# Designing a minibinder for a bacterial DUF4325 domain-containing protein

Target sequence: MILDVAKLAGSEILSGAPSGRHLYAKLVEMLPDEPSGPEPLFLDFRGVQVATASFLRESVIAFRTFVRSRKSNFYPAVANAVTDVIDDLVEVVQPRGDVLMLCTLGLDGEVIRCRRIGTLDPKQQLTFDLVSRHGETTATQLMEIERSDVKVTAWNNRLSSLSSLGLISEQAQGRTKTYKPIFAGGEGGS

Starting binder: QDERERRILEAYRRFKRAAARAGLSRRRARELRYRFIYDVLHSDDPDAALERYVSIIEEEARSQ

In silico complex, binder last:
Amino acid sequence: MILDVAKLAGSEILSGAPSGRHLYAKLVEMLPDEPSGPEPLFLDFRGVQVATASFLRESVIAFRTFVRSRKSNFYPAVANAVTDVIDDLVEVVQPRGDVLMLCTLGLDGEVIRCRRIGTLDPKQQLTFDLVSRHGETTATQLMEIERSDVKVTAWNNRLSSLSSLGLISEQAQGRTKTYKPIFAGGEGGS
Amino acid sequence: QDERERRILEAYRRFKRAAARAGLSRRRARELRYRFIYDVLHSDDPDAALERYVSIIEEEARSQ
């Protein structure tokens, strides 16, 4: 799913927390019914020239948090942001130990590439790399692969944390949760 | 989206060209960009704001 941020905000200049909250409300209104399985939701910044840190915090970050906290099948990412907007996004995510997926989309909406901004801690990074390498997996499978004294509950917490950040997809199959990559080229942002 | 926004965007493009021409570090250009955007959004005259920041950019380039 692709949402045109410049159109929804009605401007190429996006600044201030109140304007950010207004875009957030519009993004929530634009959410359709839940898809049957995990899928990306691209906030397309094509045409946005300026987006200040306070705006981004109250719109993009707040929206990602809302969508992920509800265990939605949508996985928000920022698409087609220009360098100046990326710099502001880094200023929002880096100090808080947060992360965000950035993608480039073609004119037909095809995913050309994705990368992560922000820094995962070593446990998150290891877990992310394992999901990227093995594809679809479970906490039990990771515990068996790693042959460490880390218990399945800890693997569940690590996987769930990455899914809450929107970096890997989570899908329930009865009482078991499966996880897999959701963005192209998502091996730790290449 | 109106005439004011068009003037702000043009001033912003001219600011970026001036910073690039002056060879400022990416970090320093970003710091000045934040100040420029704040001032221009609170100004009735984006061109006057641009002139002030071009002067700052040029002075810093001479000091490097």
């Amino acid at each position: 799913m692709i949402l045109d941020v410049a159109k929804l905000a009605g401007s190429e200049i996006l600044s201030g927390a109140p304007s950010g909250r207004h875009l957030y409300a519009k993004l929530v209104e634009m959410l359709p019914d839940e898809p049957s399985g995990p899928e990306p939701l691209f906030l397309d910044f094509r045409g946005v020239q300026v987006a200040t840190a306070s705006f981004l915090r109250e719109s993009v970050i707040a929206f990602r948090t809302f969508v992920r906290s509800r265990k939605s099948n949508f996985y928000p990412a920022v698409a087609n942001a220009v360098t100046d907007v990326i710099d502001d996004l880094v200023e929002v995510v880096q100090p808080r130990g947060d992360v965000l997926m950035l993608c480039t989309l073609g004119l037909d909406g095809e995913v050309i590439r994705c990368r992560r901004i922000g820094t995962l801690d070593p446990k998150q990074q290891l877990t992310f790399d394992l999901v990227s390498r093995h594809g679809e997996t479970t906490a039990t499978q990771l515990m068996e692969i790693e042959r460490s004294d880390v218990k399945v509950t800890a693997w569940n917490n690590r996987l769930s944390s990455l899914s809450s950040l929107g970096l890997i997809s989570e899908q329930a199959q009865g009482r078991t949760k499966t996880y897999k990559p959701i963005f192209a080229g998502g091996e730790g942002g290449s | 989206q109106d005439e004011r926004e068009r003037r702000i965007l043009e001033a912003y493009r001219r600011f970026k060209r001036a910073a690039a021409r002056a060879g400022l570090s990416r970090r320093r250009a970003r710091e000045l960009r934040y100040r420029f955007i704040y001032d221009v959004l609170h100004s009735d005259d984006p061109d006057a704001a641009l002139e002030r920041y071009v002067s700052i950019i040029e002075e810093e380039a001479r000091s490097q």

All structures and binding effects described here are computed predictions, not measurements.

## Trial 1: K16Y

Problem: If K16Y were the only change to the starting binder, would predicted binding stay the same?

Solution: No, it would fall sharply. K16, on the binder's first helix, forms a salt bridge with the target's D84. Tyrosine is bulkier and uncharged, which may explain why the variant cannot be confidently placed on the target. K16 stays.

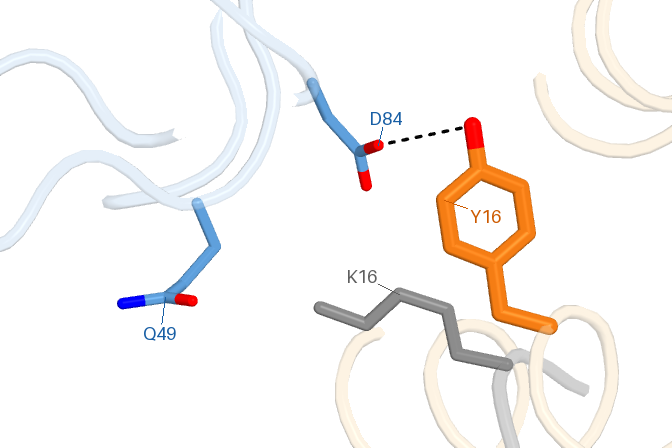
K16Y near target Q49 and D84, with the old side chain in gray, the new one in orange and target residues in blue. Only one of the repeated predictions is pictured each time, with dashes for its possible hydrogen bonds; the text follows the consensus of the predictions, so the two can differ.

## Trial 2: R33Y

Problem: Would skipping R33Y mean missing a better binder?

Solution: Yes, it is predicted to bind better. On the binder's second helix, R33 rests against target D84 and forms salt bridges with D84 and D88. Tyrosine keeps only the packing, perhaps providing a firmer surface than flexible arginine. Binder Y12 gains contact with target Q49, while binder Y34 loses its hydrogen bond to D88. R33Y is carried forward.

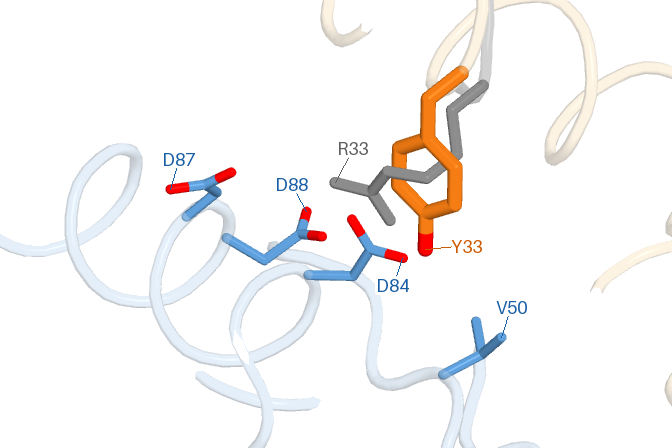
R33Y with target V50, D84, D87 and D88.

## Trial 3: E5W

Problem: Is E5W a help, a hindrance or neither for binding?

Solution: A large hindrance, by prediction. Binder E5 hydrogen-bonds to a target loop, at S11 and the backbone of E12. Tryptophan's large ring probably cannot reproduce those bonds, and no reliable binding arrangement emerges. E5 stays.

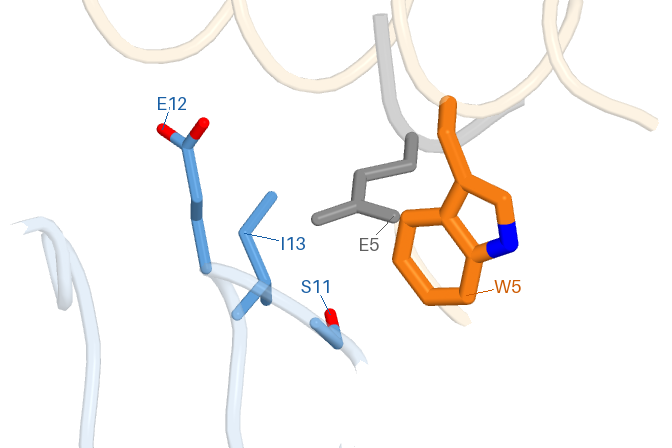
E5W beside target S11, E12 and I13.

## Trial 4: Y12Q/R30E

Problem: Would Y12Q/R30E be a stronger or weaker candidate than the best design so far?

Solution: Much weaker, the predictions suggest, with no dependable placement on the target. Binder Y12 lies against target Q49 and V50 and hydrogen-bonds to D84, while binder R30 touches D87 and pairs with E91. Glutamine removes the ring, and glutamate brings negative charge to an acidic patch. Either could be responsible, and neither is kept.

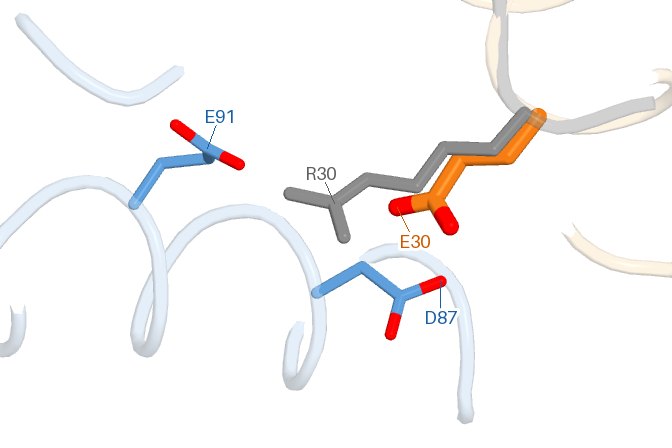
R30E near target D87 and E91, with the variant laid onto the earlier design's pose.

## Trial 5: L9F/Y12F

Problem: How does L9F/Y12F change binding?

Solution: It severely erodes predicted binding and leaves the binder's position uncertain. Binder L9 nestles against target E12, I13 and Q49, where phenylalanine may be too bulky. Y12F removes the hydroxyl that bonds to target D84. The two effects cannot be separated, and both mutations are dropped.

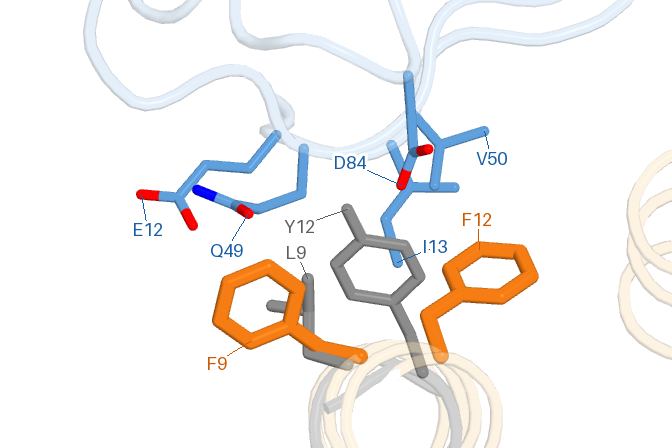
L9F/Y12F among target E12, I13, Q49, V50 and D84.

## Trial 6: A19R

Problem: What is your best estimate: does A19R strengthen, weaken or preserve binding?

Solution: It strengthens it, by this prediction. A19, on the binder's first helix, makes no lasting contact, but arginine reaches target D84 and forms a salt bridge. Binder Y12 also gains a hydrogen bond to the Q49 backbone. Binder K16 loses its bridge to D84 and R30 its bridge to E91, so R19 may simply be the better-placed partner for D84. A19R joins R33Y in the best design so far.

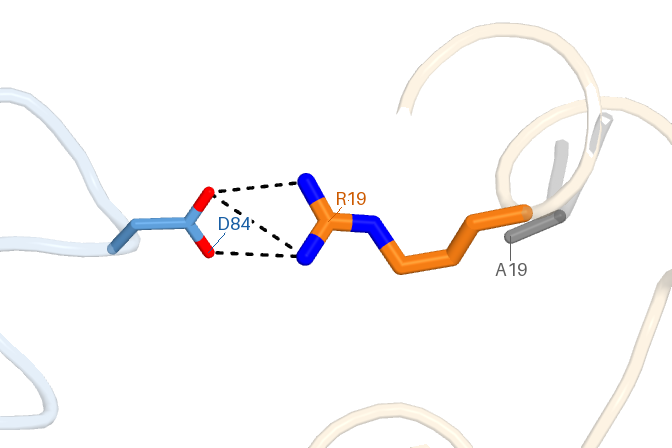
A19R and target D84.

## Trial 7: E5G

Problem: With E5G as the only difference from the best design so far, would binding stay the same?

Solution: No, it is predicted to drop steeply. Glycine gives up the hydrogen bonds to target S11 and E12 and the packing against I13, and it may loosen the helix. New salt bridges, from binder R13 to target E12 and binder R30 to target E91, do not compensate. With both tryptophan and glycine faring badly, glutamate's polar contacts appear important, and E5 stays.

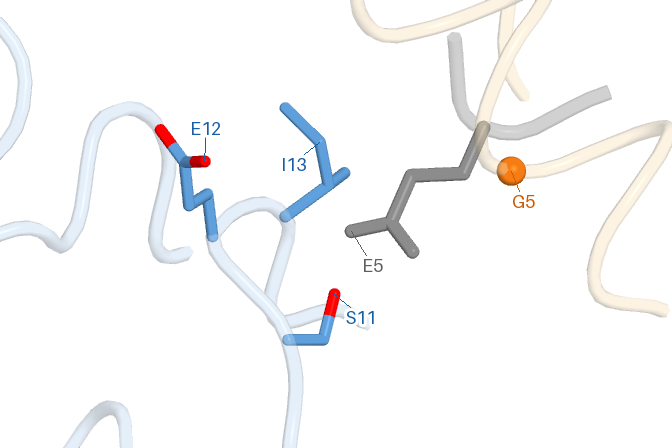
E5G beside target S11, E12 and I13.

## Trial 8: Y12L

Problem: I'm tempted to leave out Y12L. Would I miss a better binder?

Solution: No, predicted binding is about the same. Leucine only grazes target Q49 and V50, and loses tyrosine's hydrogen bonds to D84 and the Q49 backbone. Binder K16 now bonds to Q49 and R30 pairs with E91, which may offset the loss. Y12 stays, though it appears replaceable in this design.

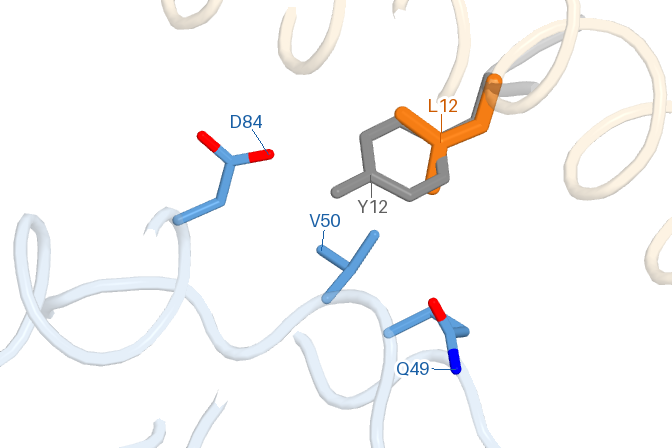
Y12L with target Q49, V50 and D84.

## Trial 9: R19N

Problem: What is your verdict on R19N: help, hindrance or neither?

Solution: A major predicted hindrance. Short, neutral asparagine loses the salt bridge to target D84, and binder Y34 loses a hydrogen bond to the D87 backbone. Binder K16 returns to D84 and R30 to E91 without rescuing the design. Since alanine also does worse than arginine, position 19 seems to need reach and positive charge. R19 stays.

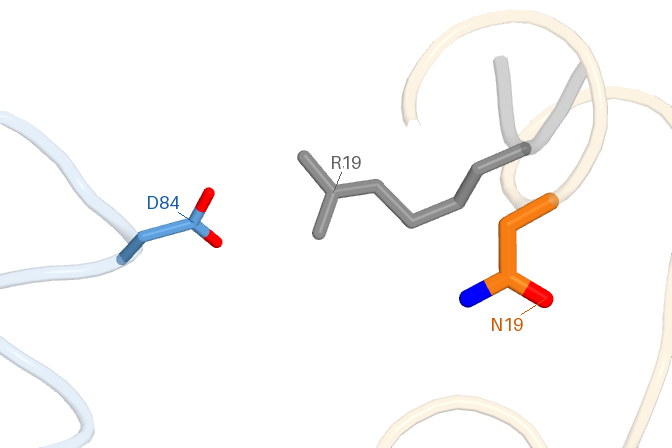
R19N and target D84.

## Trial 10: R26H/Y33M

Problem: Does R26H/Y33M make a stronger or a weaker candidate?

Solution: A far weaker one in the predictions. On the binder's second helix, H26 scarcely reaches target D87, with which R26 forms a salt bridge. M33 still lies against D84 but lacks a rigid ring. Binder R30 gains contacts with D88 and E91, and Y34 with T52, but binder Y12 and Y34 lose their bonds to the target's backbone, and E5 leaves target I13. Neither mutation can be blamed alone, and the pair is dropped.

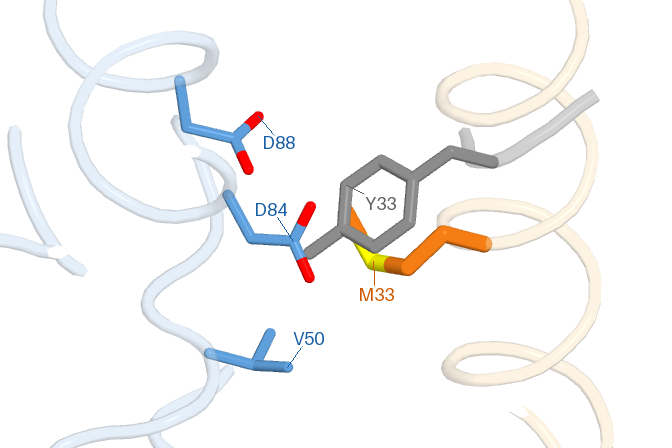
Y33M with target V50, D84 and D88.

## Trial 11: R30K/Y33N

Problem: Briefly, what does R30K/Y33N do to binding?

Solution: It lowers predicted binding. Binder R30 forms a salt bridge with target D87, whereas lysine rests against D87 and pairs with E91. The smaller N33 makes only slight contact with D84. Binder K16 gains a bond to target Q49 as Y12 loses its own. Reduced packing at position 33 is a plausible cause, but it is not isolated. Neither mutation is kept.

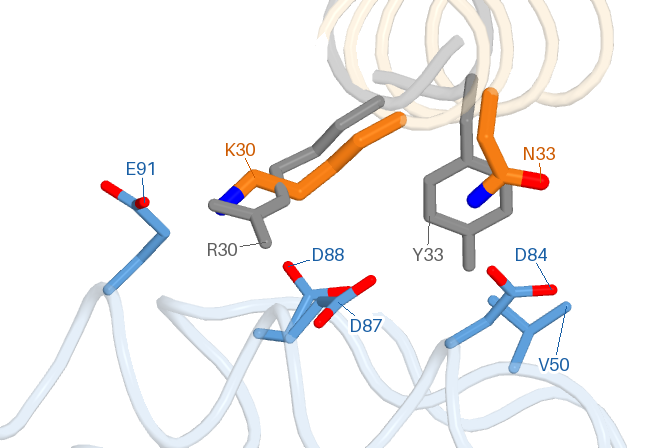
R30K/Y33N facing target V50, D84, D87, D88 and E91.

## Trial 12: Q1S/R35Q

Problem: By your estimate, does Q1S/R35Q strengthen, weaken or preserve binding?

Solution: It roughly preserves predicted binding. Position 1 is at the binder's tip and position 35 on its second helix. Neither has steady contact with the target before or after, which probably explains the small effect. The best design so far is unchanged.

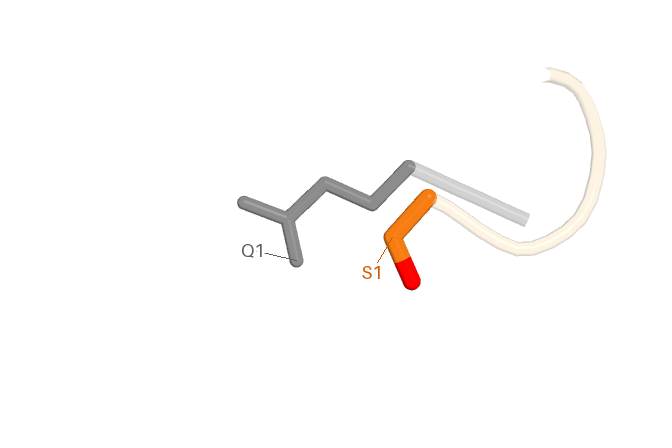
Q1S, with no target residue close enough to be drawn.

## Trial 13: R30M

Problem: If R30M alone were introduced, would binding hold steady?

Solution: No, it is expected to decrease. Methionine is long enough to lie against target D87 but cannot form arginine's salt bridge. Packing alone seems insufficient on this acidic helix, so R30 stays.

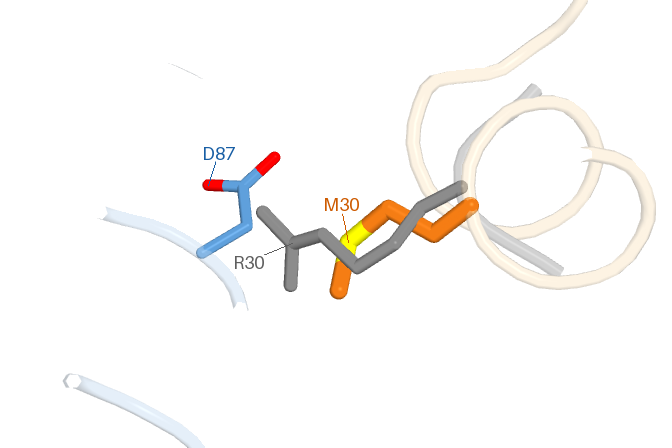
R30M and target D87.

## Trial 14: Y33H

Problem: Would passing over Y33H cost me a better binder?

Solution: No, predicted binding declines greatly. Histidine still packs against target D84. Binder Y12 loses its bond to the Q49 backbone, while R30 gains a bridge to E91. These shifts do not readily explain so large a drop, though tyrosine's bigger ring may fit better. Y33 stays.

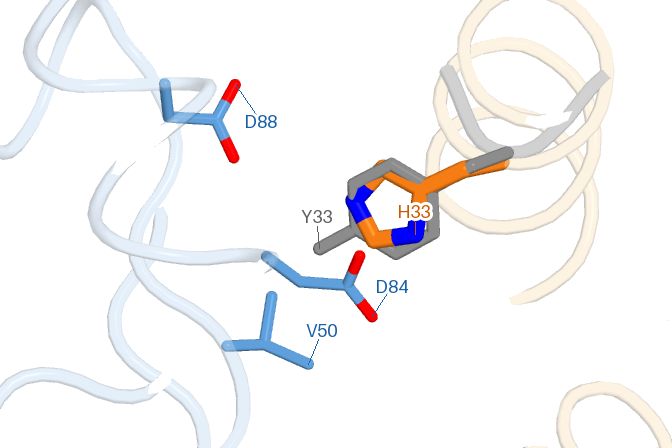
Y33H with target V50, D84 and D88.

## Trial 15: L9M

Problem: Does L9M help, hinder or leave binding alone?

Solution: It hinders predicted binding. Methionine touches the same target residues as leucine (E12, I13 and Q49), so the contacts offer no explanation. Leucine's compact, branched shape may suit this spot better, and L9 stays.

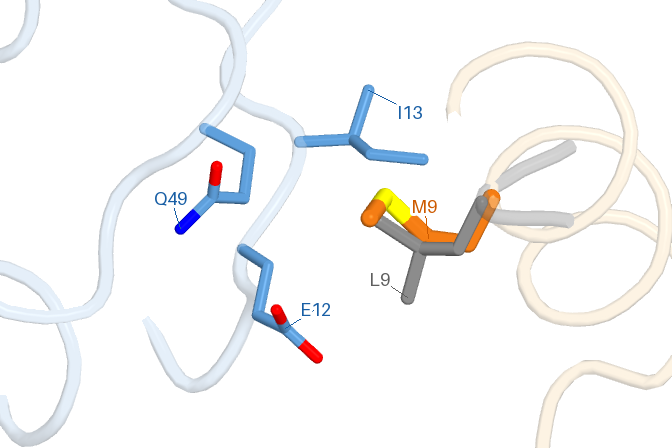
L9M against target E12, I13 and Q49.

## Trial 16: R26H/Y34K

Problem: Would R26H/Y34K be a stronger or a weaker candidate for binding?

Solution: Stronger, according to the prediction. Binder H26 again gives up the salt bridge to target D87. At binder position 34, tyrosine's hydrogen bond to the D87 backbone gives way to a lysine that lies against E91 and pairs with it. Binder R30 also gains salt bridges to D88 and E91. Positive charge may now be better matched to the acidic helix, although neither mutation is tested alone. Both are kept.

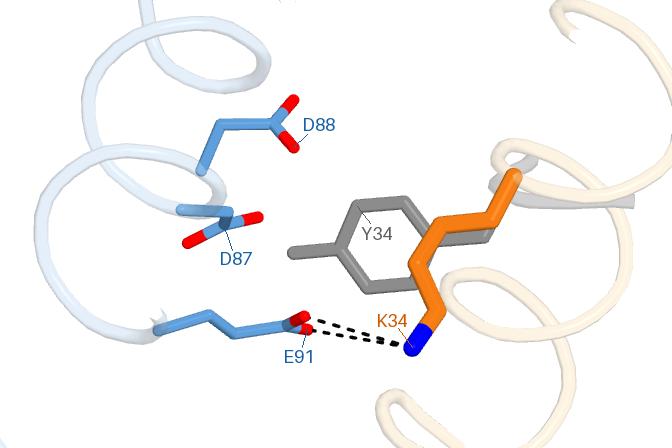
Y34K with target D87, D88 and E91.

## What this target wants from a binder

The best design overall carries A19R/R26H/R33Y/Y34K. It is predicted to bind far better than the starting binder, with a confidently modelled interface.

Final binder: QDERERRILEAYRRFKRARARAGLSHRRARELYKRFIYDVLHSDDPDAALERYVSIIEEEARSQ

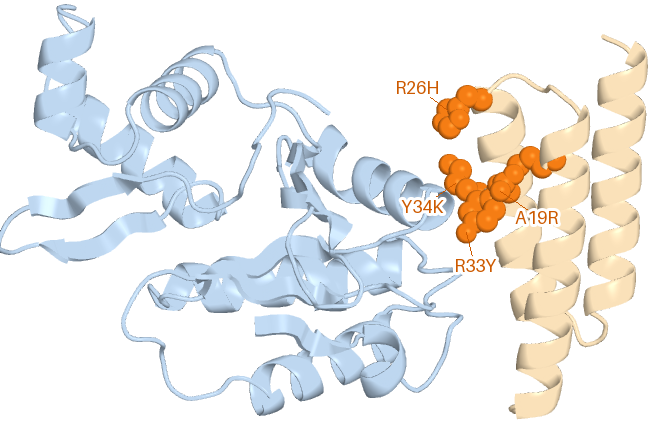
The final complex, with the target in pale blue, the binder in pale orange and side chains that differ from the start as orange spheres.

Along the target's acidic helix, the predictions favor long, positively charged binder side chains: R19 for D84, R30 for D88 and E91, and K34 for E91. Yet not every salt bridge is needed. Tyrosine beats both arginine and histidine at binder position 33, against D84, and the final design does without the bridge from position 26.

At the target's loops, the predictions favor binder E5 for hydrogen bonds to S11 and the E12 backbone, and leucine at binder position 9 for packing against E12, I13 and Q49. Binder Y12 contacts Q49, V50 and D84, although leucine does about as well where tried. Binder I8 and I37, never varied, add hydrophobic contact with target I13 and V50, respectively.

The predictions argue against tryptophan or glycine at binder position 5, methionine at 9, short neutral residues at 19, and removing the positive charge at 30. They also disfavor tyrosine at 16, at least while K16 is the first helix's charged partner for target D84.